Scientist: The target is a bacterial endonuclease: MFHVYILESLKDKSQYVGFTQNLDLRLNYHNNKKVKSTKSKTPWKIIYTEKFDTRIEARSKEKYLKSATGRKFRKNLFRNSGD

The starting binder is: PKEEVKSEALKAFVKGDELAEYAETAEEIERIAREISGLILSALERLSESRELMAEVKELLKTVKSSSADPEKKREKFLDVKDKADLLIKKRLQ

All structures and outcomes here are computed from predicted interfaces, not measured.

The first trial changes the binder's Glu21 to Arg and Glu76 to Phe. Glu21 hydrogen-bonds to target Tyr16 and forms a salt bridge with target Arg26, while Glu76 has no steady contact. What happens?

Colleague: The pair is predicted to weaken binding greatly, and no reliable bound arrangement emerges. Arginine probably replaces attraction to target Arg26 with repulsion, though Phe76 may contribute.

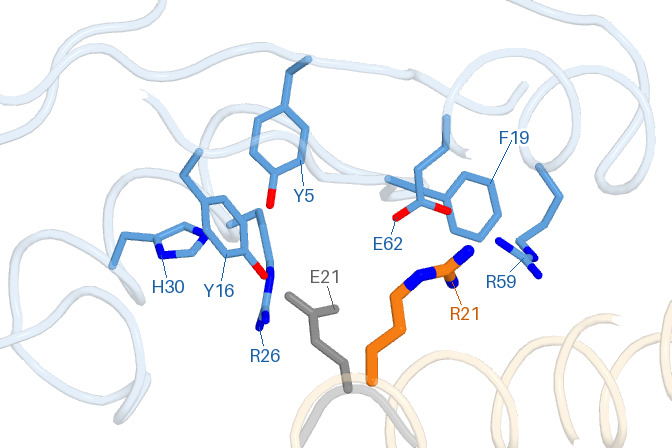
Glu21 to Arg is overlaid on the earlier pose, with the old side chain gray, the new one orange and target residues, including Tyr16 and Arg26, blue. Dashes in these pictures mark polar contacts in a single prediction; the text follows the consensus of the predictions, so the two can differ.

Scientist: From the starting binder again, what about Tyr22 to Gln, Leu79 to Glu, Asp83 to Ala and Leu87 to Val? In order, the old residues contact the target's Tyr29, Arg59, both Arg55 and Arg59, and Ile56.

Colleague: This variant is far less likely to bind, by the model, and cannot be placed with confidence. Removing Asp83's salt bridges along with hydrophobic packing may be too costly.

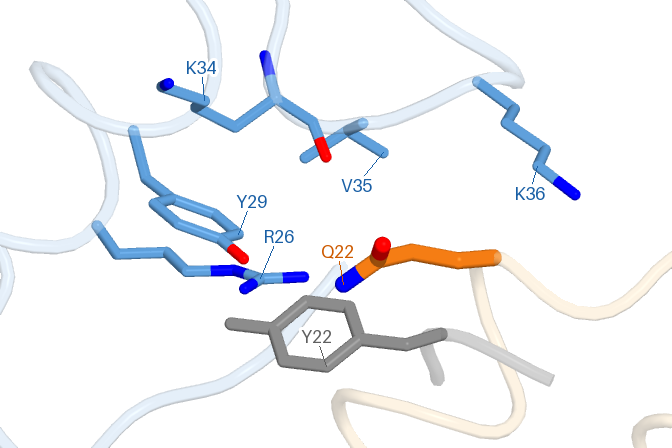
Tyr22 to Gln is shown near target Tyr29 and Val35.

Scientist: Suppose Tyr22 to Gln comes with Glu24 to Ala. Tyr22 rests against target Tyr29, and Glu24, in a binder loop, forms a salt bridge with target Lys36.

Colleague: That underperforms badly in silico, with no dependable pose. Losing the aromatic ring, the charge pair or both could explain it.

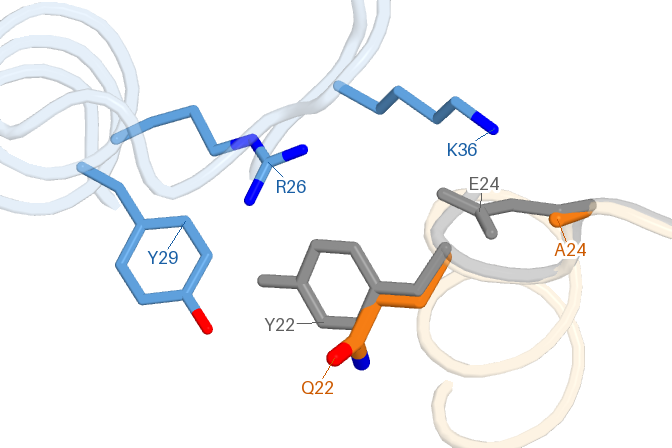
Tyr22 to Gln and Glu24 to Ala are overlaid on the earlier pose beside target Tyr29 and Lys36.

Scientist: In the binder's fourth helix, Asp83 pairs with target Arg55 and Arg59, while Asp86 pairs with Arg55 and touches target Ile56. How do Asp83 to Gln and Asp86 to Trp fare?

Colleague: They are predicted to impair binding severely. The binder's placement becomes uncertain, plausibly because neither replacement offers the arginines a negative charge.

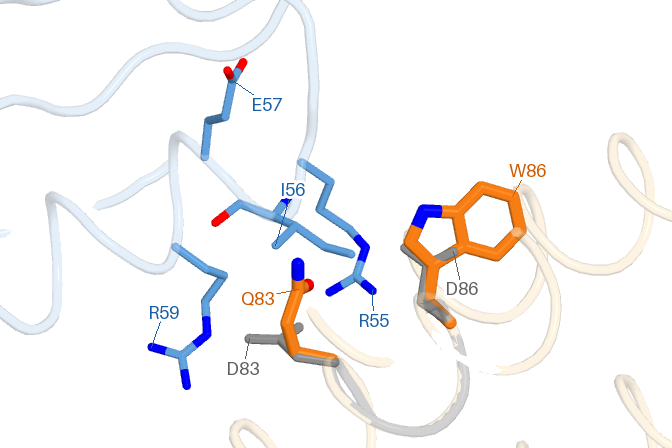
Asp83 to Gln and Asp86 to Trp are overlaid on the earlier pose near target Arg55, Ile56 and Arg59.

Scientist: On the same helix, Lys82 sits close to target Arg55. What does Lys82 to Val do?

Colleague: It is predicted to strengthen binding, and this becomes the working design. Valine packs against Arg55, probably relieving repulsion between positive charges. Binder Val14 and Glu21 gain hydrogen bonds to target Gln21 and Thr20, respectively, although Arg55 loses its packing with binder Phe13 and its salt bridge with Asp86.

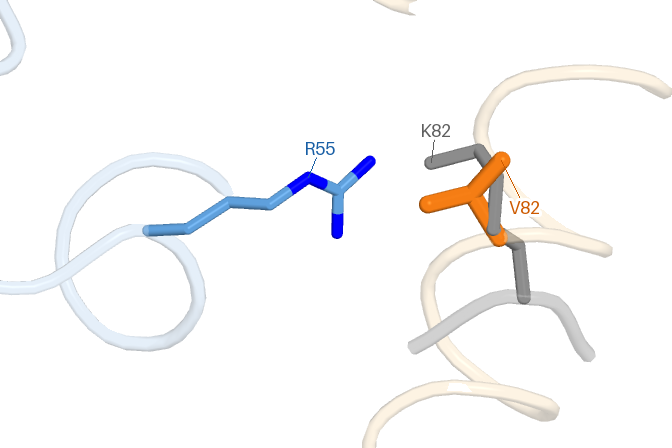
Lys82 to Val is shown beside target Arg55.

Scientist: Next come Glu18 to Asp and Leu79 to Arg. Glu18 only grazes target Gln21, and Leu79 lies against target Arg59.

Colleague: Predicted binding is much weaker, with no convincing complex. Arg79 would bring positive charge to Arg59, a likely penalty, though the shorter acid at 18 may also matter.

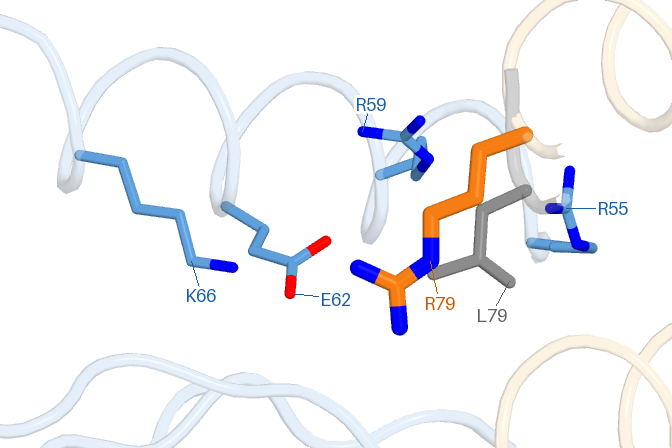
Leu79 to Arg appears with target Arg55, Arg59 and Lys66.

Scientist: And Leu79 to Arg with Val14 to Leu? Leu79 again starts against target Arg59, while Val14 touches target Phe2 and makes a backbone hydrogen bond to target Gln21.

Colleague: By the model, binding is far less likely, and no pose is trustworthy. The shared arginine is a reasonable suspect, but neither trial isolates it.

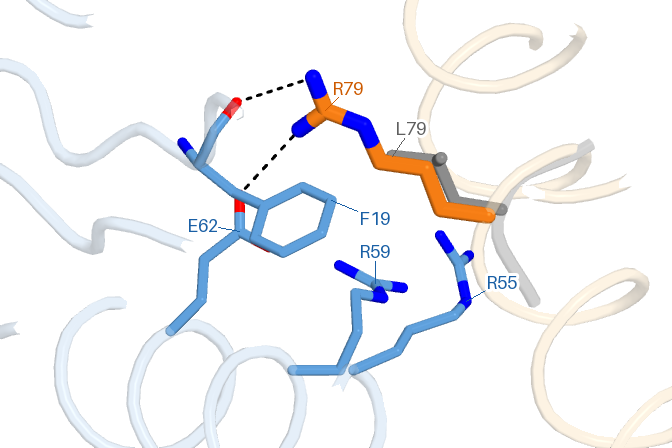
Leu79 to Arg is drawn with target Phe19, Arg55 and Arg59.

Scientist: What about Glu76 to Gln and Val82 to Met? In the working design, Glu76 forms salt bridges with target Arg59 and Lys66, and Val82 packs against target Arg55.

Colleague: The combination outperforms in silico and becomes the working design. Gln76 only brushes Lys66, and Met82 hardly reaches Arg55, so their own contacts do not explain it. The gain may come from a shift in pose, which brings binder Leu10 and Phe13 onto Arg55, although the recently gained hydrogen bonds disappear.

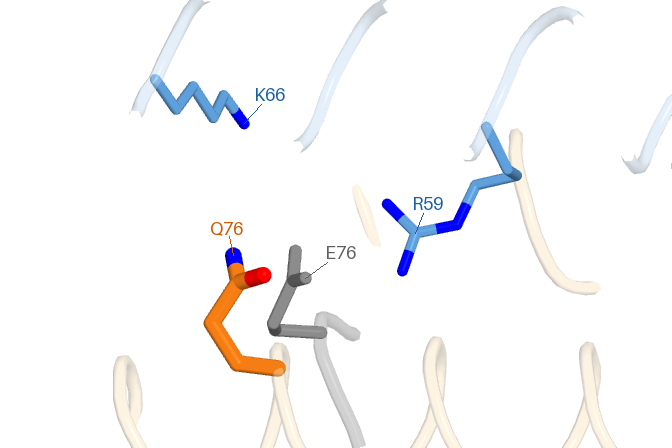
Glu76 to Gln is shown with target Arg59 and Lys66.

Scientist: Now take Glu21 to Leu, Tyr22 to Ile, Thr63 to Ser and Gln76 to Glu. Glu21 contacts target Tyr16, Arg26 and Val35, and Tyr22 contacts target Arg26, Tyr29 and Val35. Thr63 has no steady partner, and Gln76 grazes target Lys66.

Colleague: The modelled interface improves, and all four mutations enter the working design. Leu21 nestles against target Arg26, Tyr29 and Val35, Ile22 meets target Lys34, and Glu76 regains its salt bridge with target Arg59. Ser63 makes no steady contact. Leucine plausibly suits the nonpolar surfaces around it, including the arginine's stem, but no mutation earns the credit alone.

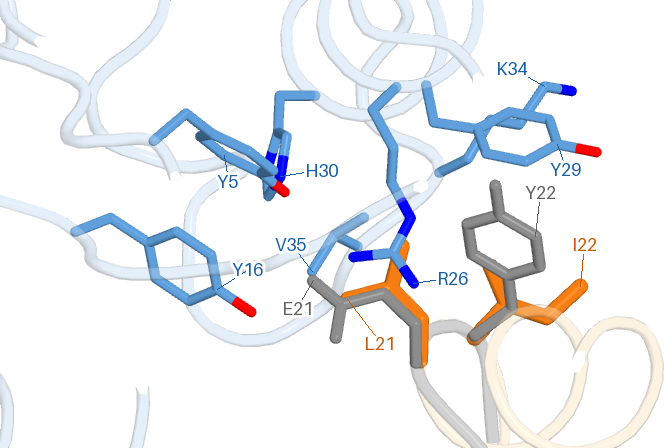
Glu21 to Leu and Tyr22 to Ile appear among target Arg26, Tyr29, Lys34 and Val35.

Scientist: Binder Glu18 now hydrogen-bonds to target Thr20 and pairs with target Arg26. What does Glu18 to Asp do alone?

Colleague: It is predicted to weaken binding. Asp18 keeps the salt bridge and touches target Tyr29, but loses Thr20, suggesting that reach matters. Despite new salt bridges elsewhere, the binder's first helix also loses packing against target Phe2 and Arg55.

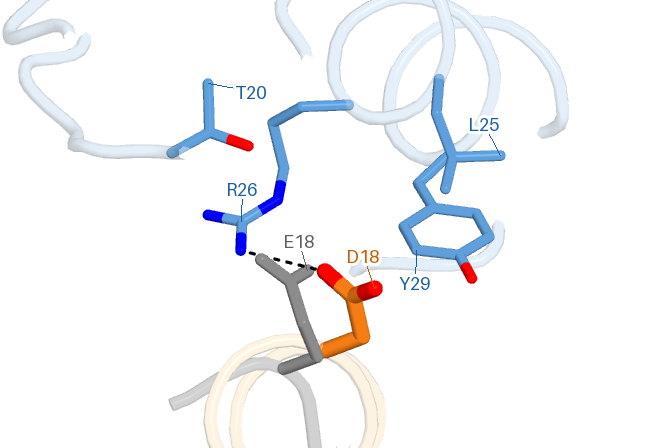
Glu18 to Asp is shown with target Thr20, Arg26 and Tyr29.

Scientist: How about Asp86 to Val? In the working design, this aspartate again pairs with target Arg55 and touches target Ile56.

Colleague: Predicted binding falls sharply, leaving no credible pose. Since the mutation stands alone, it suggests that hydrophobic contact cannot replace the salt bridge here.

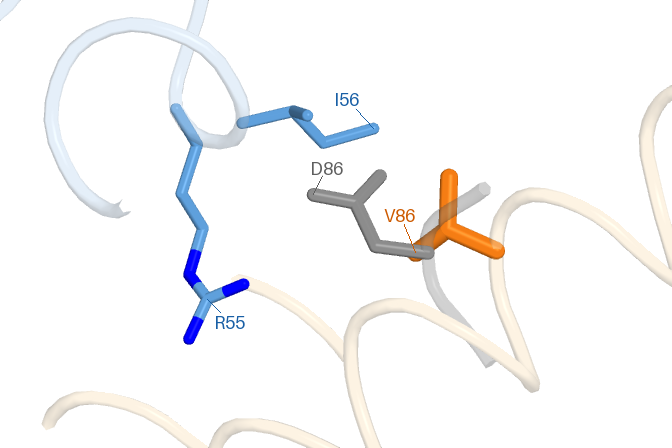
Asp86 to Val is overlaid on the earlier pose beside target Arg55 and Ile56.

Scientist: Binder Met82 makes only glancing contact with target Arg55. What follows from Met82 to Lys?

Colleague: The variant underperforms heavily in silico and has no reliable placement. Restored repulsion with Arg55 is the likely cause, consistent with the earlier gain from replacing lysine.

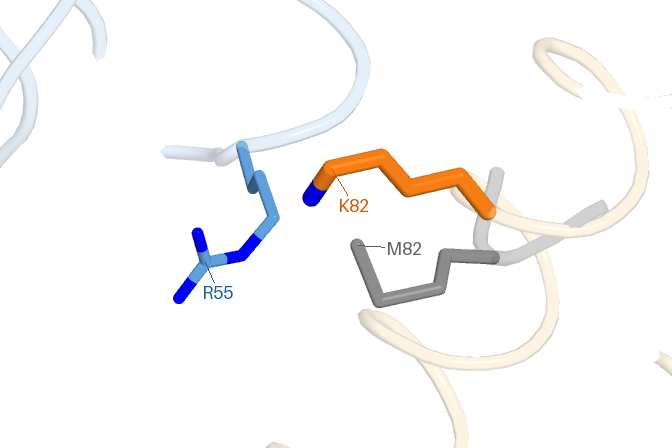
Met82 to Lys is drawn next to target Arg55.

Scientist: Consider Leu10 to Ile, Ile22 to Gln, Asp80 to His and Met82 to Glu. Leu10 leans on target Arg55, which Met82 skims. Ile22 touches target Lys34, and Asp80 pairs with target Arg59 and Lys63.

Colleague: The modelled interface deteriorates greatly. Glu82 gains a salt bridge with Arg55, but Ile10 and Gln22 lack steady contacts, and His80 trades the aspartate's salt bridges for packing against target Ile56. Those losses apparently outweigh the new charge pair.

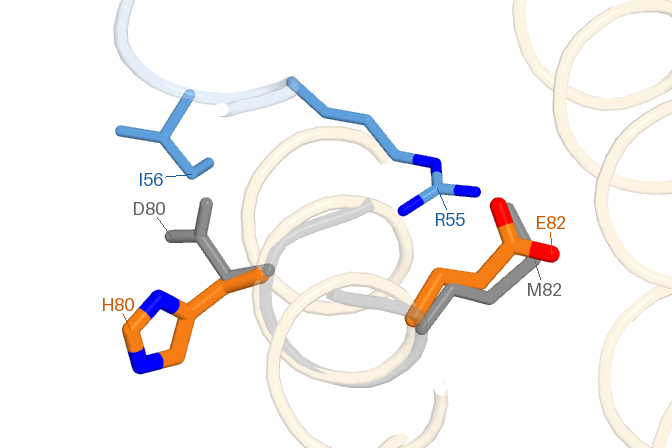
Asp80 to His and Met82 to Glu appear near target Arg55 and Ile56, with the old binder overlaid on the new pose.

Scientist: What happens with just Leu79 to Ser, where the leucine lies against target Arg59?

Colleague: Binding becomes far less likely, by the model, and the pose is unresolved. Small, polar serine probably cannot cover the arginine's stem as leucine does.

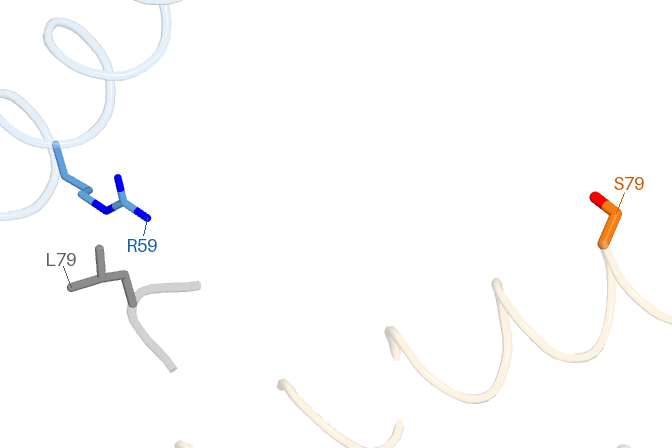
Leu79 to Ser is overlaid on the earlier pose beside target Arg59.

Scientist: And Phe13 to Leu with Asp86 to Glu? Phe13 packs against target Arg55, while Asp86 pairs with that arginine and touches target Ile56.

Colleague: Together they are predicted to impair binding greatly. Leu13 scarcely reaches Arg55, and binder Leu10 loses it. Glu86 touches Arg55 and Ile56 but forms no salt bridge, so geometry may matter as well as charge.

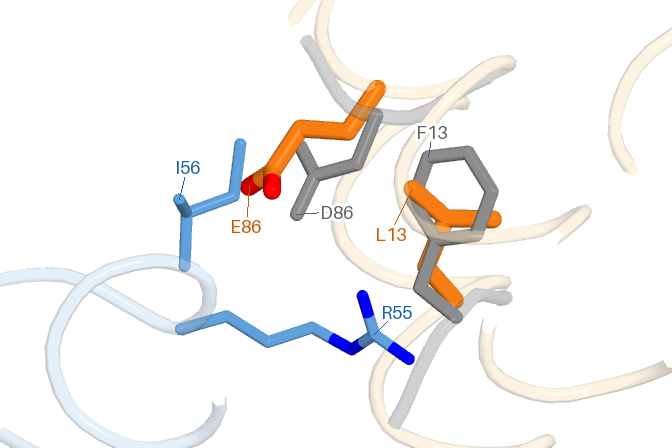
Asp86 to Glu and Phe13 to Leu are shown with target Arg55 and Ile56.

Scientist: Another trial combines Glu18 to Asp, Leu21 to Glu, Ile22 to Tyr and Met82 to Leu. Glu18 contacts target Thr20 and Arg26, and Leu21 covers target Arg26, Tyr29 and Val35. Ile22 meets target Lys34, and Met82 grazes target Arg55.

Colleague: In silico, it underperforms by a wide margin. Asp18 and Glu21 both pair with Arg26, Tyr22 packs against Tyr29 and Val35, and Leu82 against Arg55. These contacts look reasonable, but losing the Thr20 hydrogen bond and Leu21's packing may cost more.

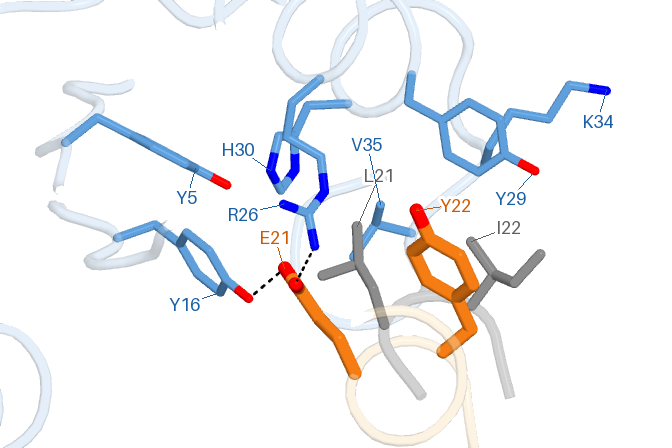
Leu21 to Glu and Ile22 to Tyr appear among target Tyr16, Arg26, Tyr29 and Val35.

Scientist: What of Phe13 to Ile, Val14 to Leu, Leu21 to Lys and Lys90 to Ala? Phe13 touches target Arg55, Val14 target Phe2 and Gln21, and Leu21 the patch around target Arg26. Lys90 brushes target Thr54 and Ile56.

Colleague: A large loss of binding is predicted. Ile13 and Leu14 still pack against the target, while Ala90 has no steady contact. Lys21 puts positive charge beside Arg26, probably part of the problem.

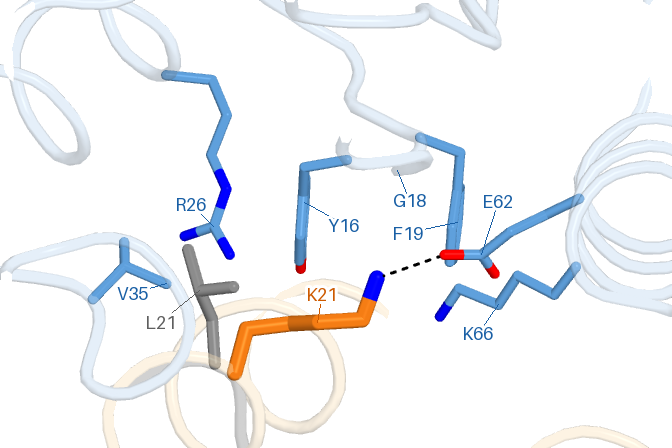
Leu21 to Lys is drawn with target Tyr16, Arg26 and Val35.

Scientist: How do Leu21 to Gln and Glu24 to Asp fare? Leu21 sits against target Arg26, Tyr29 and Val35, and Glu24 against target Lys36.

Colleague: The modelled interface deteriorates sharply. Asp24 keeps the Lys36 contact. Binder Gln21 touches Arg26 and hydrogen-bonds to the backbone of target Phe19, which may not repay the lost packing against Tyr29 and Val35.

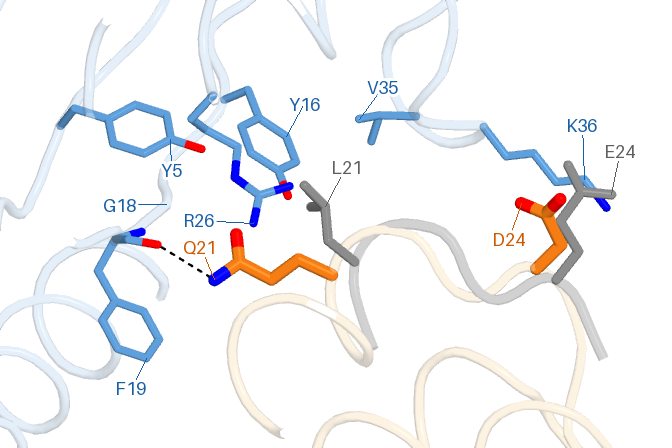
Leu21 to Gln and Glu24 to Asp are shown with target Phe19, Arg26, Val35 and Lys36.

Scientist: Take Leu10 to His, Glu76 to Gln, Met82 to Trp and Leu87 to Gln. Leu10 touches target Arg55, as Met82 does faintly. Glu76 pairs with target Arg59, and Leu87 rests on target Ile56.

Colleague: This set is predicted to weaken binding greatly. His10 only skims target Gln21, and Trp82 hardly meets Arg55. Gln76 hydrogen-bonds to Arg59, and Gln87 still touches Ile56. Losing hydrophobic contact and a salt bridge could explain it, though the effects cannot be separated.

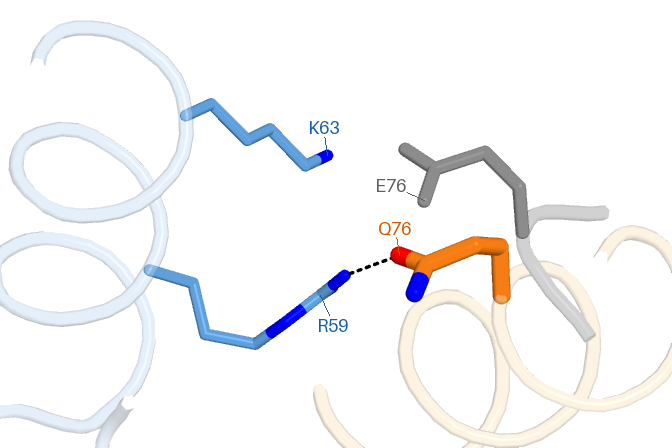
Glu76 to Gln appears beside target Arg59 and Lys63.

Scientist: Which design comes out best overall?

Colleague: The working design carrying Glu21 to Leu, Tyr22 to Ile, Thr63 to Ser and Lys82 to Met. It far outperforms the start in silico and has a confidently predicted interface. Its sequence is: PKEEVKSEALKAFVKGDELALIAETAEEIERIAREISGLILSALERLSESRELMAEVKELLKSVKSSSADPEKKREKFLDVMDKADLLIKKRLQ

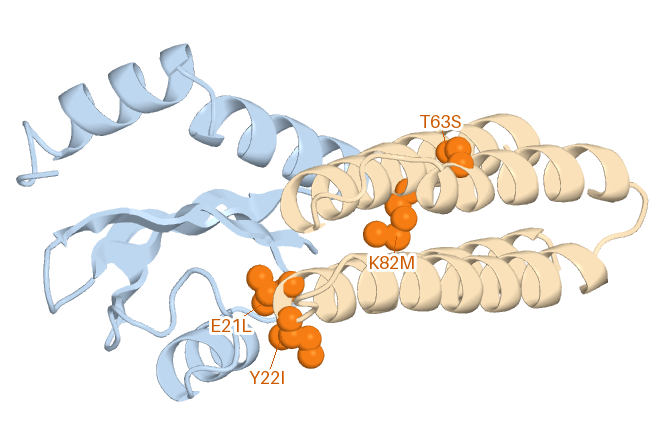
The whole complex shows the target in pale blue and the binder in pale orange, with side chains that differ from the start as orange spheres.

Scientist: So what does this target want from a binder?

Colleague: The predictions favor acids that meet its positive charges, with hydrophobic side chains packed alongside. On the binder's fourth helix, Glu76, Asp80, Asp83 and Asp86 engage the patch formed by target Arg55, Arg59 and Lys63, while Leu79 and Leu87 cover target Arg59 and Ile56.

On the first helix, they favor acidic Asp17 and Glu18 for target Arg55 and Arg26, and nonpolar residues at 10, 13, 14, 21 and 22. Single mutations give the clearest support for Glu18, Leu79, Asp86 and an uncharged residue over lysine at 82. The rest relies on contacts and combined mutations.

The predictions argue against positive charge at binder position 82, and probably at 21 and 79, all of which face target arginines. They also discourage shortening Glu18, making Leu79 small and polar, or trading Asp86's charge for a hydrophobic side chain.